The binder covered a mixed surface on a bacterial HicB family protein: strands with exposed tryptophan and isoleucine, neighbouring loops, and a helix with a hydrophobic patch. Acidic side chains lay at both ends of this site.

Target sequence: MNAEFTAIIEAATEGGYWAICPEIPGANGQGETVEEAKESLKNAIKLIFEDRLADIRRGLPKEAIEDKISISIP

The starting design was a 78-residue minibinder that met the target with two helices: MSKSERDYRDRRRLARLEEGLPTLRRIYDRLQDRIAEAKNNGENSEAVLEALESKAEKVRKHIKQLEKQIRRVRRALQ

Co-folded model of the target and the binder:
Amino acid sequence: MNAEFTAIIEAATEGGYWAICPEIPGANGQGETVEEAKESLKNAIKLIFEDRLADIRRGLPKEAIEDKISISIP
Amino acid sequence: MSKSERDYRDRRRLARLEEGLPTLRRIYDRLQDRIAEAKNNGENSEAVLEALESKAEKVRKHIKQLEKQIRRVRRALQ
Repeated sequence: MNAEFTAIIEAATEGGYWAICPEIPGANGQGETVEEAKESLKNAIKLIFEDRLADIRRGLPKEAIEDKISISIP
Repeated sequence: MSKSERDYRDRRRLARLEEGLPTLRRIYDRLQDRIAEAKNNGENSEAVLEALESKAEKVRKHIKQLEKQIRRVRRALQ
């Protein structure tokens, strides 16, 4: 199953690039090139997901079920 | 590009930067708590502590980058 994220990359008015992921509010990336901005954004997304999962896992009751789901987006 | 159109783009960018900053700060604070807990509870895994500290430094650097960009954009908008 494909789980891709959208990157919107724009040139910054002062030079370089900035990037966001519309699916993940708060994720920001930047760099001198498009590729650097994308890599920066991917790292931010990883940090956000890892934090959210770690935070939720600390508070889980023992009856909770953790499982995986996959979706296809056309 | 006109000043009006440039300001519109800068306001959009500012909104996204300001949305991202508290997210990263929260992540950083949680990482610092985990590091302190690992030290105080006699956590014996040096690799775990090193990984947490490395991640916190990456988050810290990202925060500084966002703060810098926010100052730049605010200055441009006056």

All structures and effects on binding were computed, not measured. Mutations always refer to the binder, and target residues are marked as such.

## Round 1: R16E/L17S

R16 rested on target W18 and I20 and made a backbone hydrogen bond to target N28, which L17 grazed. Against the target, R16E/L17S made for a worse predicted binder. E16 kept only the I20 contact, while S17 remained marginal. Glutamate may have been a poor cover for this hydrophobic patch, although L17S could have contributed.

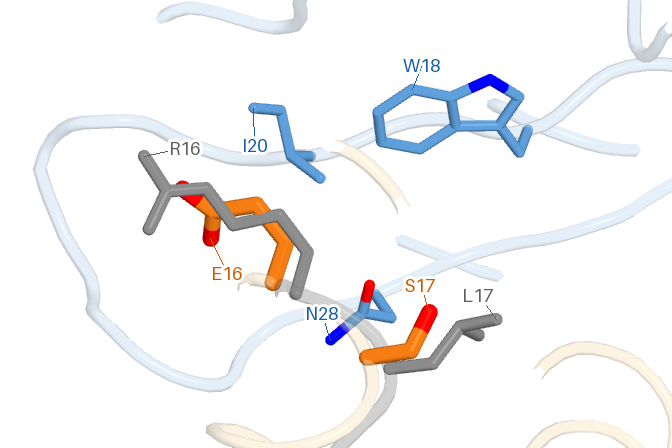
R16E/L17S near target W18, I20 and N28, with old side chains gray, new ones orange and target residues blue. Dashes in these pictures mark polar contacts in a single prediction; the text follows the consensus of the predictions, so the two can differ.

## Round 2: D10E/R13H/R72E

D10 hydrogen-bonded to target T13, R13 and R72 formed salt bridges with target E14, and R13 also lay against target W18. Modelled in complex, the variant seemed a much weaker binder. Position 10 kept its bond and H13 gained one to target E10, but both E14 bridges vanished, as did R12's bridge to target E10. Placing E72 beside target E14 probably turned attraction into repulsion.

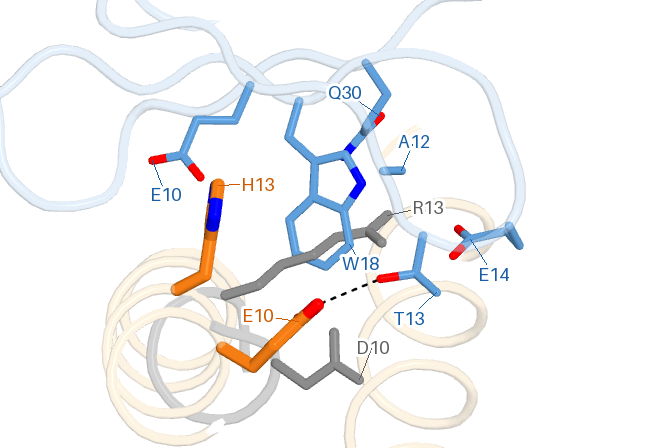
R13H and D10E near target E10, T13, E14 and W18.

## Round 3: R6Q/Q65M/L66V

R6 and Q65 skimmed target T13 and Q30, respectively, and L66 leaned on target N28. Under these mutations, the predicted interaction was essentially unaffected. Q6 stayed peripheral and V66 lost contact, but M65 and R13 both engaged target Q30, perhaps in compensation.

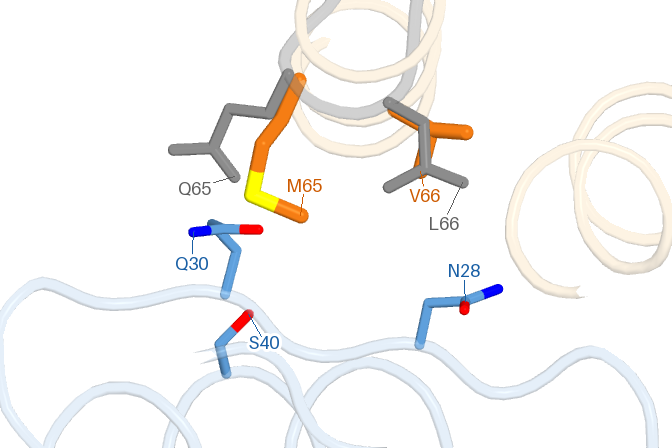
Q65M/L66V near target N28, Q30 and S40.

## Round 4: R30M/R34K

R30 formed salt bridges with target D51 and D55, while R34 sat near the like-charged target R58. The binder carrying R30M/R34K fell far short of the parent sequence in predicted binding. M30 hardly reached the target, and K34 made no lasting contact. Leaving the two aspartates without a polar partner was a likely cost.

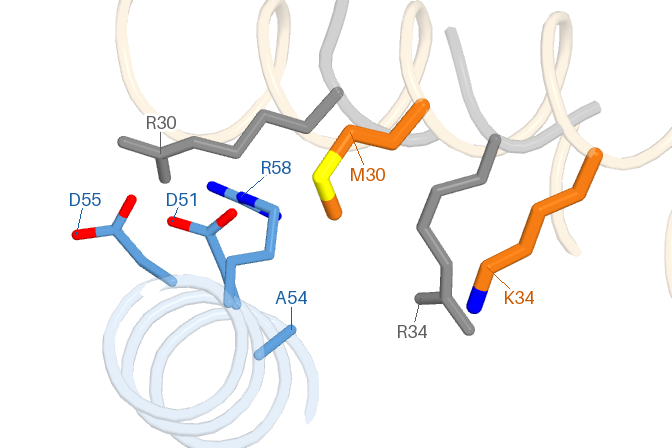
R30M/R34K near target D51, D55 and R58.

## Round 5: R6N/R12L/L17I

R12 formed a salt bridge with target E10, while R6 and L17 brushed target T13 and N28. The computed change in binding was negligible. N6 settled against target T13, and L12 and I17 made only glancing contacts. R9 took over the bridge, suggesting that R12 was replaceable.

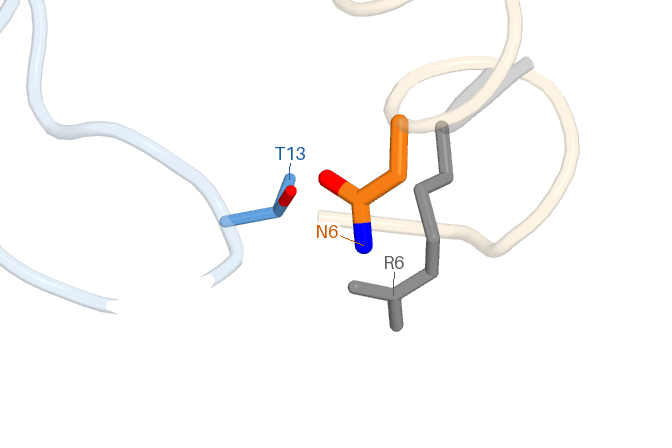
R6N beside target T13.

## Round 6: D10I/E19R

D10 hydrogen-bonded to target T13, and E19 lay against target P25. The variant was predicted to bind worse. I10 lost contact, R19 only grazed target G26, and the bonds from R12 to target E10 and R16 to target N28 disappeared. Isoleucine's side chain cannot hydrogen-bond, which may account for part of the loss.

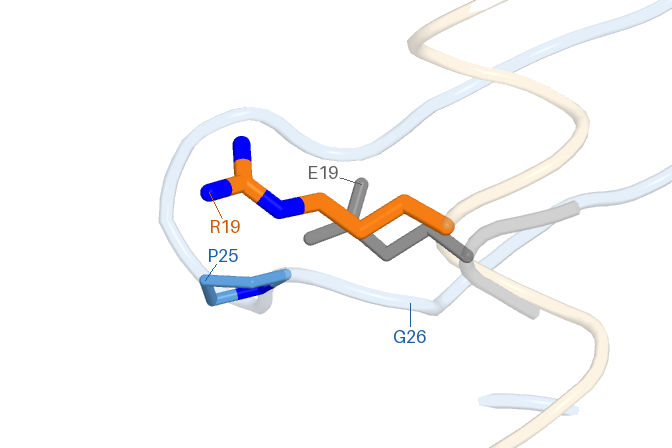
E19R near target P25 and G26.

## Round 7: G20M/R34G

G20 lay just within reach of target G26 and N28, and R34 was near target R58. These mutations made for a far worse predicted binder. M20 pressed against target G26, N28, A44 and I48, but E19, T23 and H62 lost contacts, and G34 held none. Methionine may have wedged the surfaces apart, and glycine at 34 may have weakened the helix.

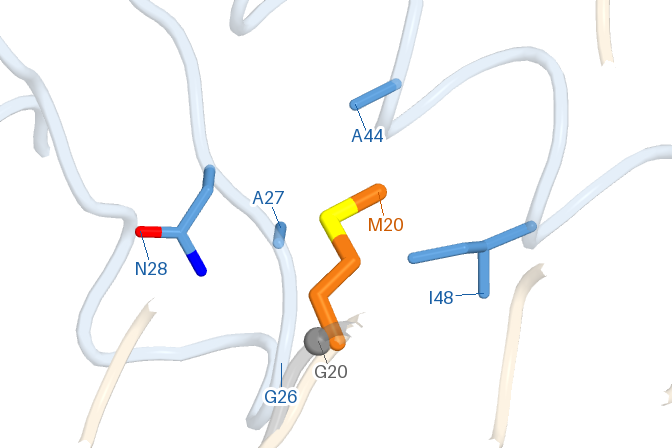
G20M among target G26, N28, A44 and I48.

## Round 8: E19R/Q69D

E19 and Q69 rested on target P25 and Q30, respectively. The modelled variant seemed no different as a binder. R19 again grazed target G26, D69 approached the like-charged target E14, and Q65 took up the Q30 contact. This tolerance pointed to D10I as the likelier cause of the loss in round 6.

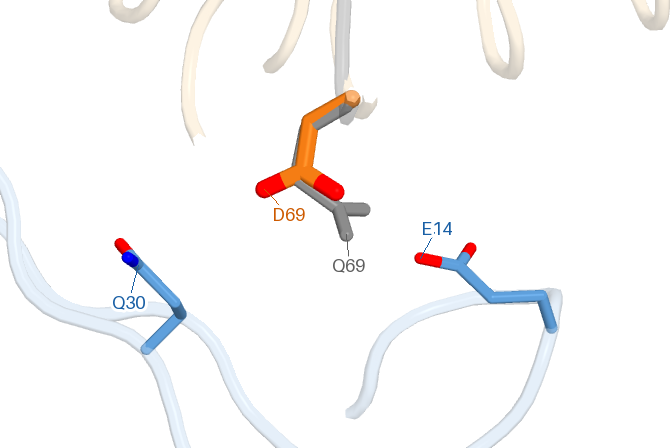
Q69D near target E14 and Q30.

## Round 9: R13M/R16E/G20P

R13 engaged target E14 and W18, R16 met target W18, I20 and N28, and G20 skimmed target G26 and N28. Under this variant, the predicted interaction was strongly disfavoured. The binder could not be placed reliably, so no contacts could explain the result. Proline plausibly disrupted the first helix just as two interface arginines were removed.

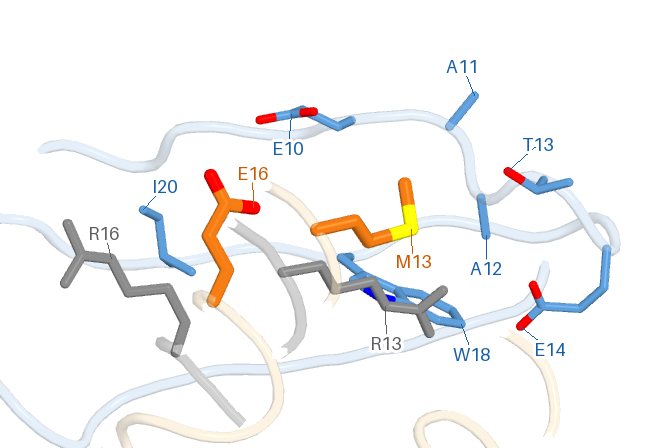
R13M/R16E with target E10, E14, W18 and I20.

## Round 10: D10N/R12I

D10 hydrogen-bonded to target T13, and R12 paired with target E10. The binder carrying D10N/R12I outperformed the parent sequence in predicted binding and replaced it. N10 kept the hydrogen bond, I12 brushed target W18, and R9 took over the salt bridge. That handover had brought no gain in round 5, so the benefit may have come from shedding a negative charge near an acidic surface, though neither mutation was tested alone.

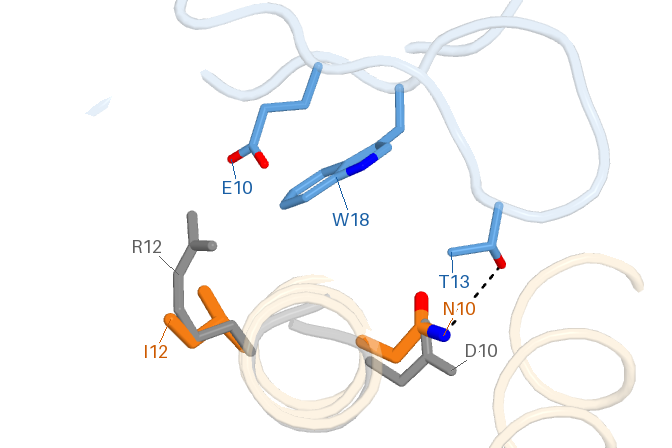
D10N/R12I near target E10, T13 and W18.

## Round 11: R13M/R30K/H62F

R13 engaged target E14 and W18, R30 bridged target D51 and D55, and H62 touched target A44 and hydrogen-bonded to the backbone of target N28. The computed change in binding was a decrease. K30 kept both bridges, though close to target R58, and F62 spread over target N28, N43, A44 and L47. The binder shifted, with M13 replacing R16 on target I20. Losing R13's salt bridge may have freed it to slide.

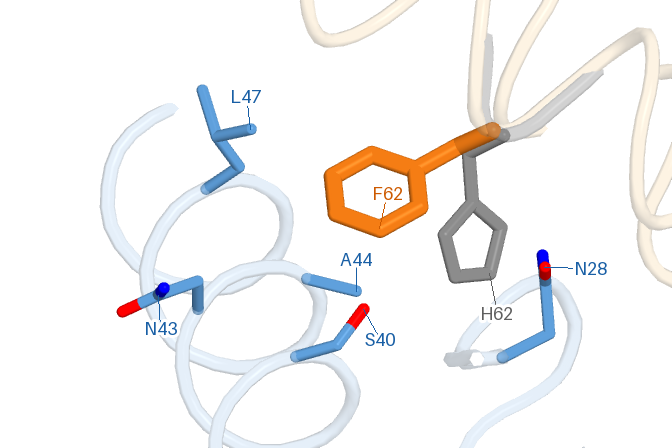
H62F near target N28, N43, A44 and L47, with the old binder laid onto the new pose.

## Round 12: R9P/R30H

R9 formed a salt bridge with target E10, as R30 did with target D51 and D55. The variant was expected to bind far worse. H30 still touched both aspartates and hydrogen-bonded to D51, whereas P9 had no stable contact, and R6, R16 and E19 each lost one. Proline, which removed a bridge and tends to break helices, was the likelier culprit.

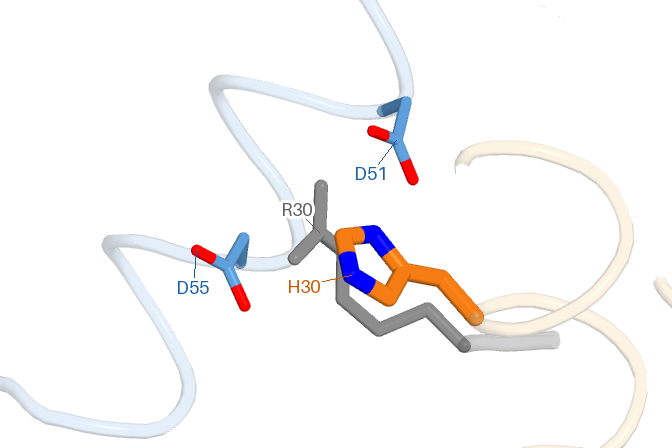
R30H beside target D51 and D55.

## Round 13: R9D/R13Y/I27L

R9 paired with target E10, R13 engaged target E14 and W18, and I27 sat against target I48 and D51. Together the mutations made for a worse predicted binder. L27 additionally reached target L47, but both salt bridges were gone and the binder shifted, putting Y13 on target I20. The resemblance to round 11 suggested that R13 helped hold the first helix in register.

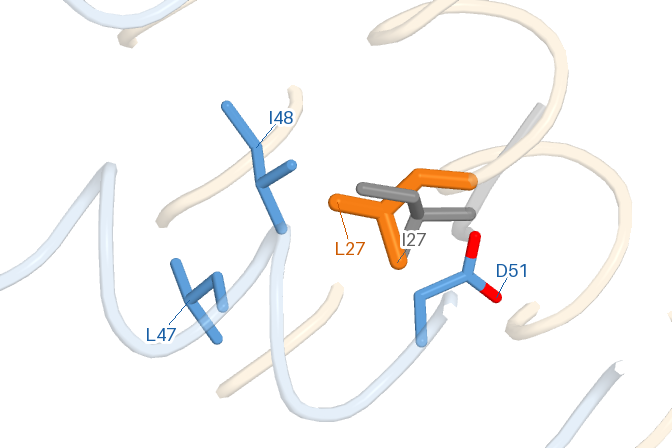
I27L near target L47, I48 and D51.

## Round 14: R16H/R26E/I27V

R16 contacted target I20 and N28, I27 touched target I48 and D51, and R26 had no lasting partner on the target. Modelled in complex, the variant seemed a stronger binder, and it became the parent sequence. H16 covered both target W18 and I20 and kept the backbone bond to N28. V27 retained target D51, L24 picked up target I48, and E26 stayed clear. The histidine ring may have fitted the strand surface better, but its share of the gain was not isolated.

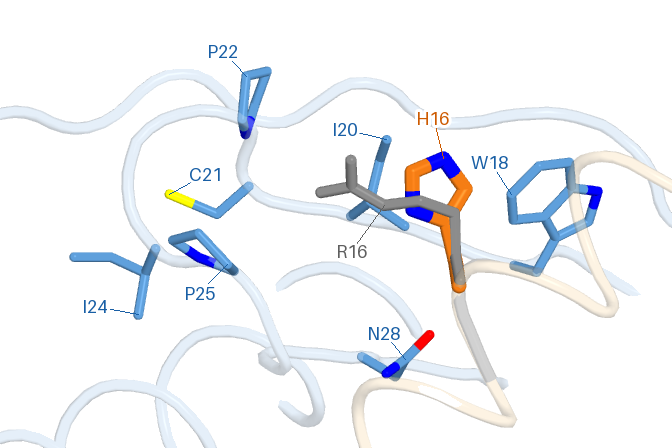
R16H near target W18, I20, P25 and N28.

## Round 15: R30H/L66Y/A76L

R30 lay against target D51 and D55, forming a salt bridge with the former. L66 touched target N28, and A76 made no consistent contact. Under this variant, the predicted interaction was favoured, and all three mutations were carried forward. H30 hydrogen-bonded to target D51, Y66 replaced H62 in bonding to the backbone of target N28, and L76 reached target E14. The larger side chains on the second helix may have supplied the gain, and the result supported blaming R9P in round 12.

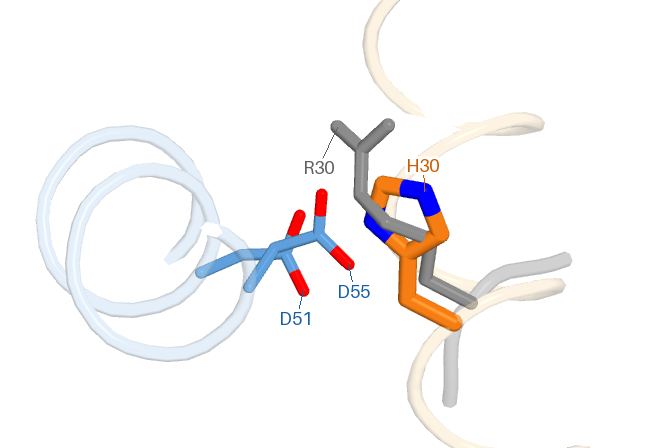
R30H with target D51 and D55.

## Round 16: N10S/I12V/H62W

N10 hydrogen-bonded to target T13, I12 brushed target W18, and H62 rested on target N43 and A44. The variant was predicted to bind worse. S10 lost the hydrogen bond, and V12 stayed marginal. W62 added target L47, but L24 and V27 came away from target I48. Serine may have been too short, or tryptophan too bulky.

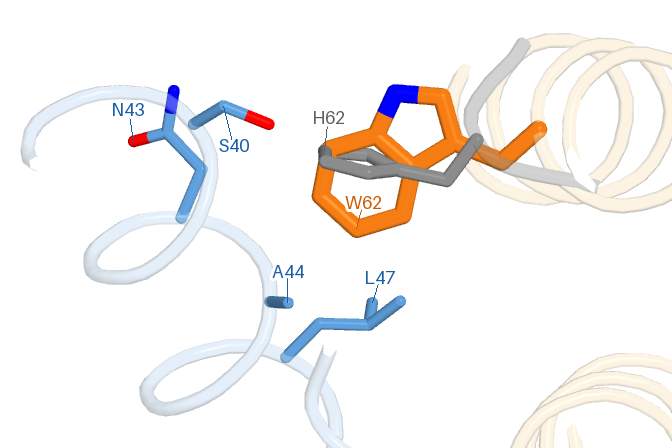
H62W near target S40, N43, A44 and L47.

## The resulting design

The best design came from round 15 and carried D10N/R12I/R16H/R26E/I27V/R30H/L66Y/A76L. Its predicted binding was far better than that of the starting design, and its interface was modelled with confidence.

Final sequence: MSKSERDYRNRIRLAHLEEGLPTLREVYDHLQDRIAEAKNNGENSEAVLEALESKAEKVRKHIKQYEKQIRRVRRLLQ

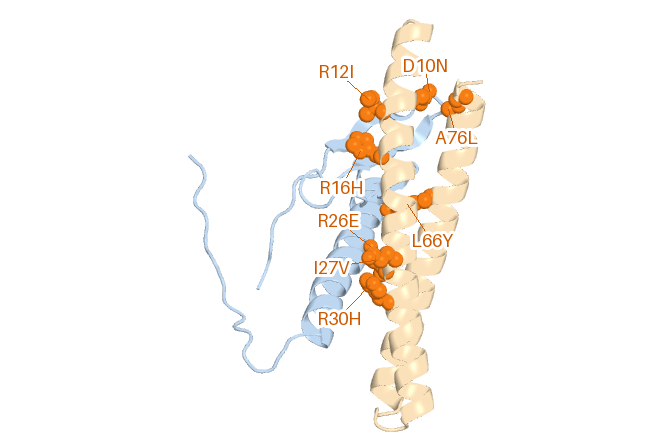
The final complex, with the target pale blue, the binder pale orange and side chains that differ from the start as orange spheres.

## What this target wants

Every round combined mutations, so preferences at single positions remain inferences. At target E10 and E14, the predictions favoured positive partners, supplied by R9, R13 and R72. Every variant that replaced R13 fared worse. Target T13 appeared best served by a neutral hydrogen-bonding side chain, N10.

In the middle of the site, the favoured design placed H16 on target W18 and I20, Y66 at the backbone of target N28, and H62 on target N43 and A44. Modest, mostly nonpolar side chains (T23, L24, V27 and V59) covered target L47 and I48. At the far end, target D51 and D55 suited a hydrogen-bond donor at position 30, either arginine or histidine, while K55 and E37 paired with target E50 and R58.

The predictions argued against proline in the first helix, acidic residues at 9, 16 or 72, and purely hydrophobic side chains at 10 or 30. Variants with added bulk at 20 or 62, or without R34, also did worse, even when the new side chains touched more of the target.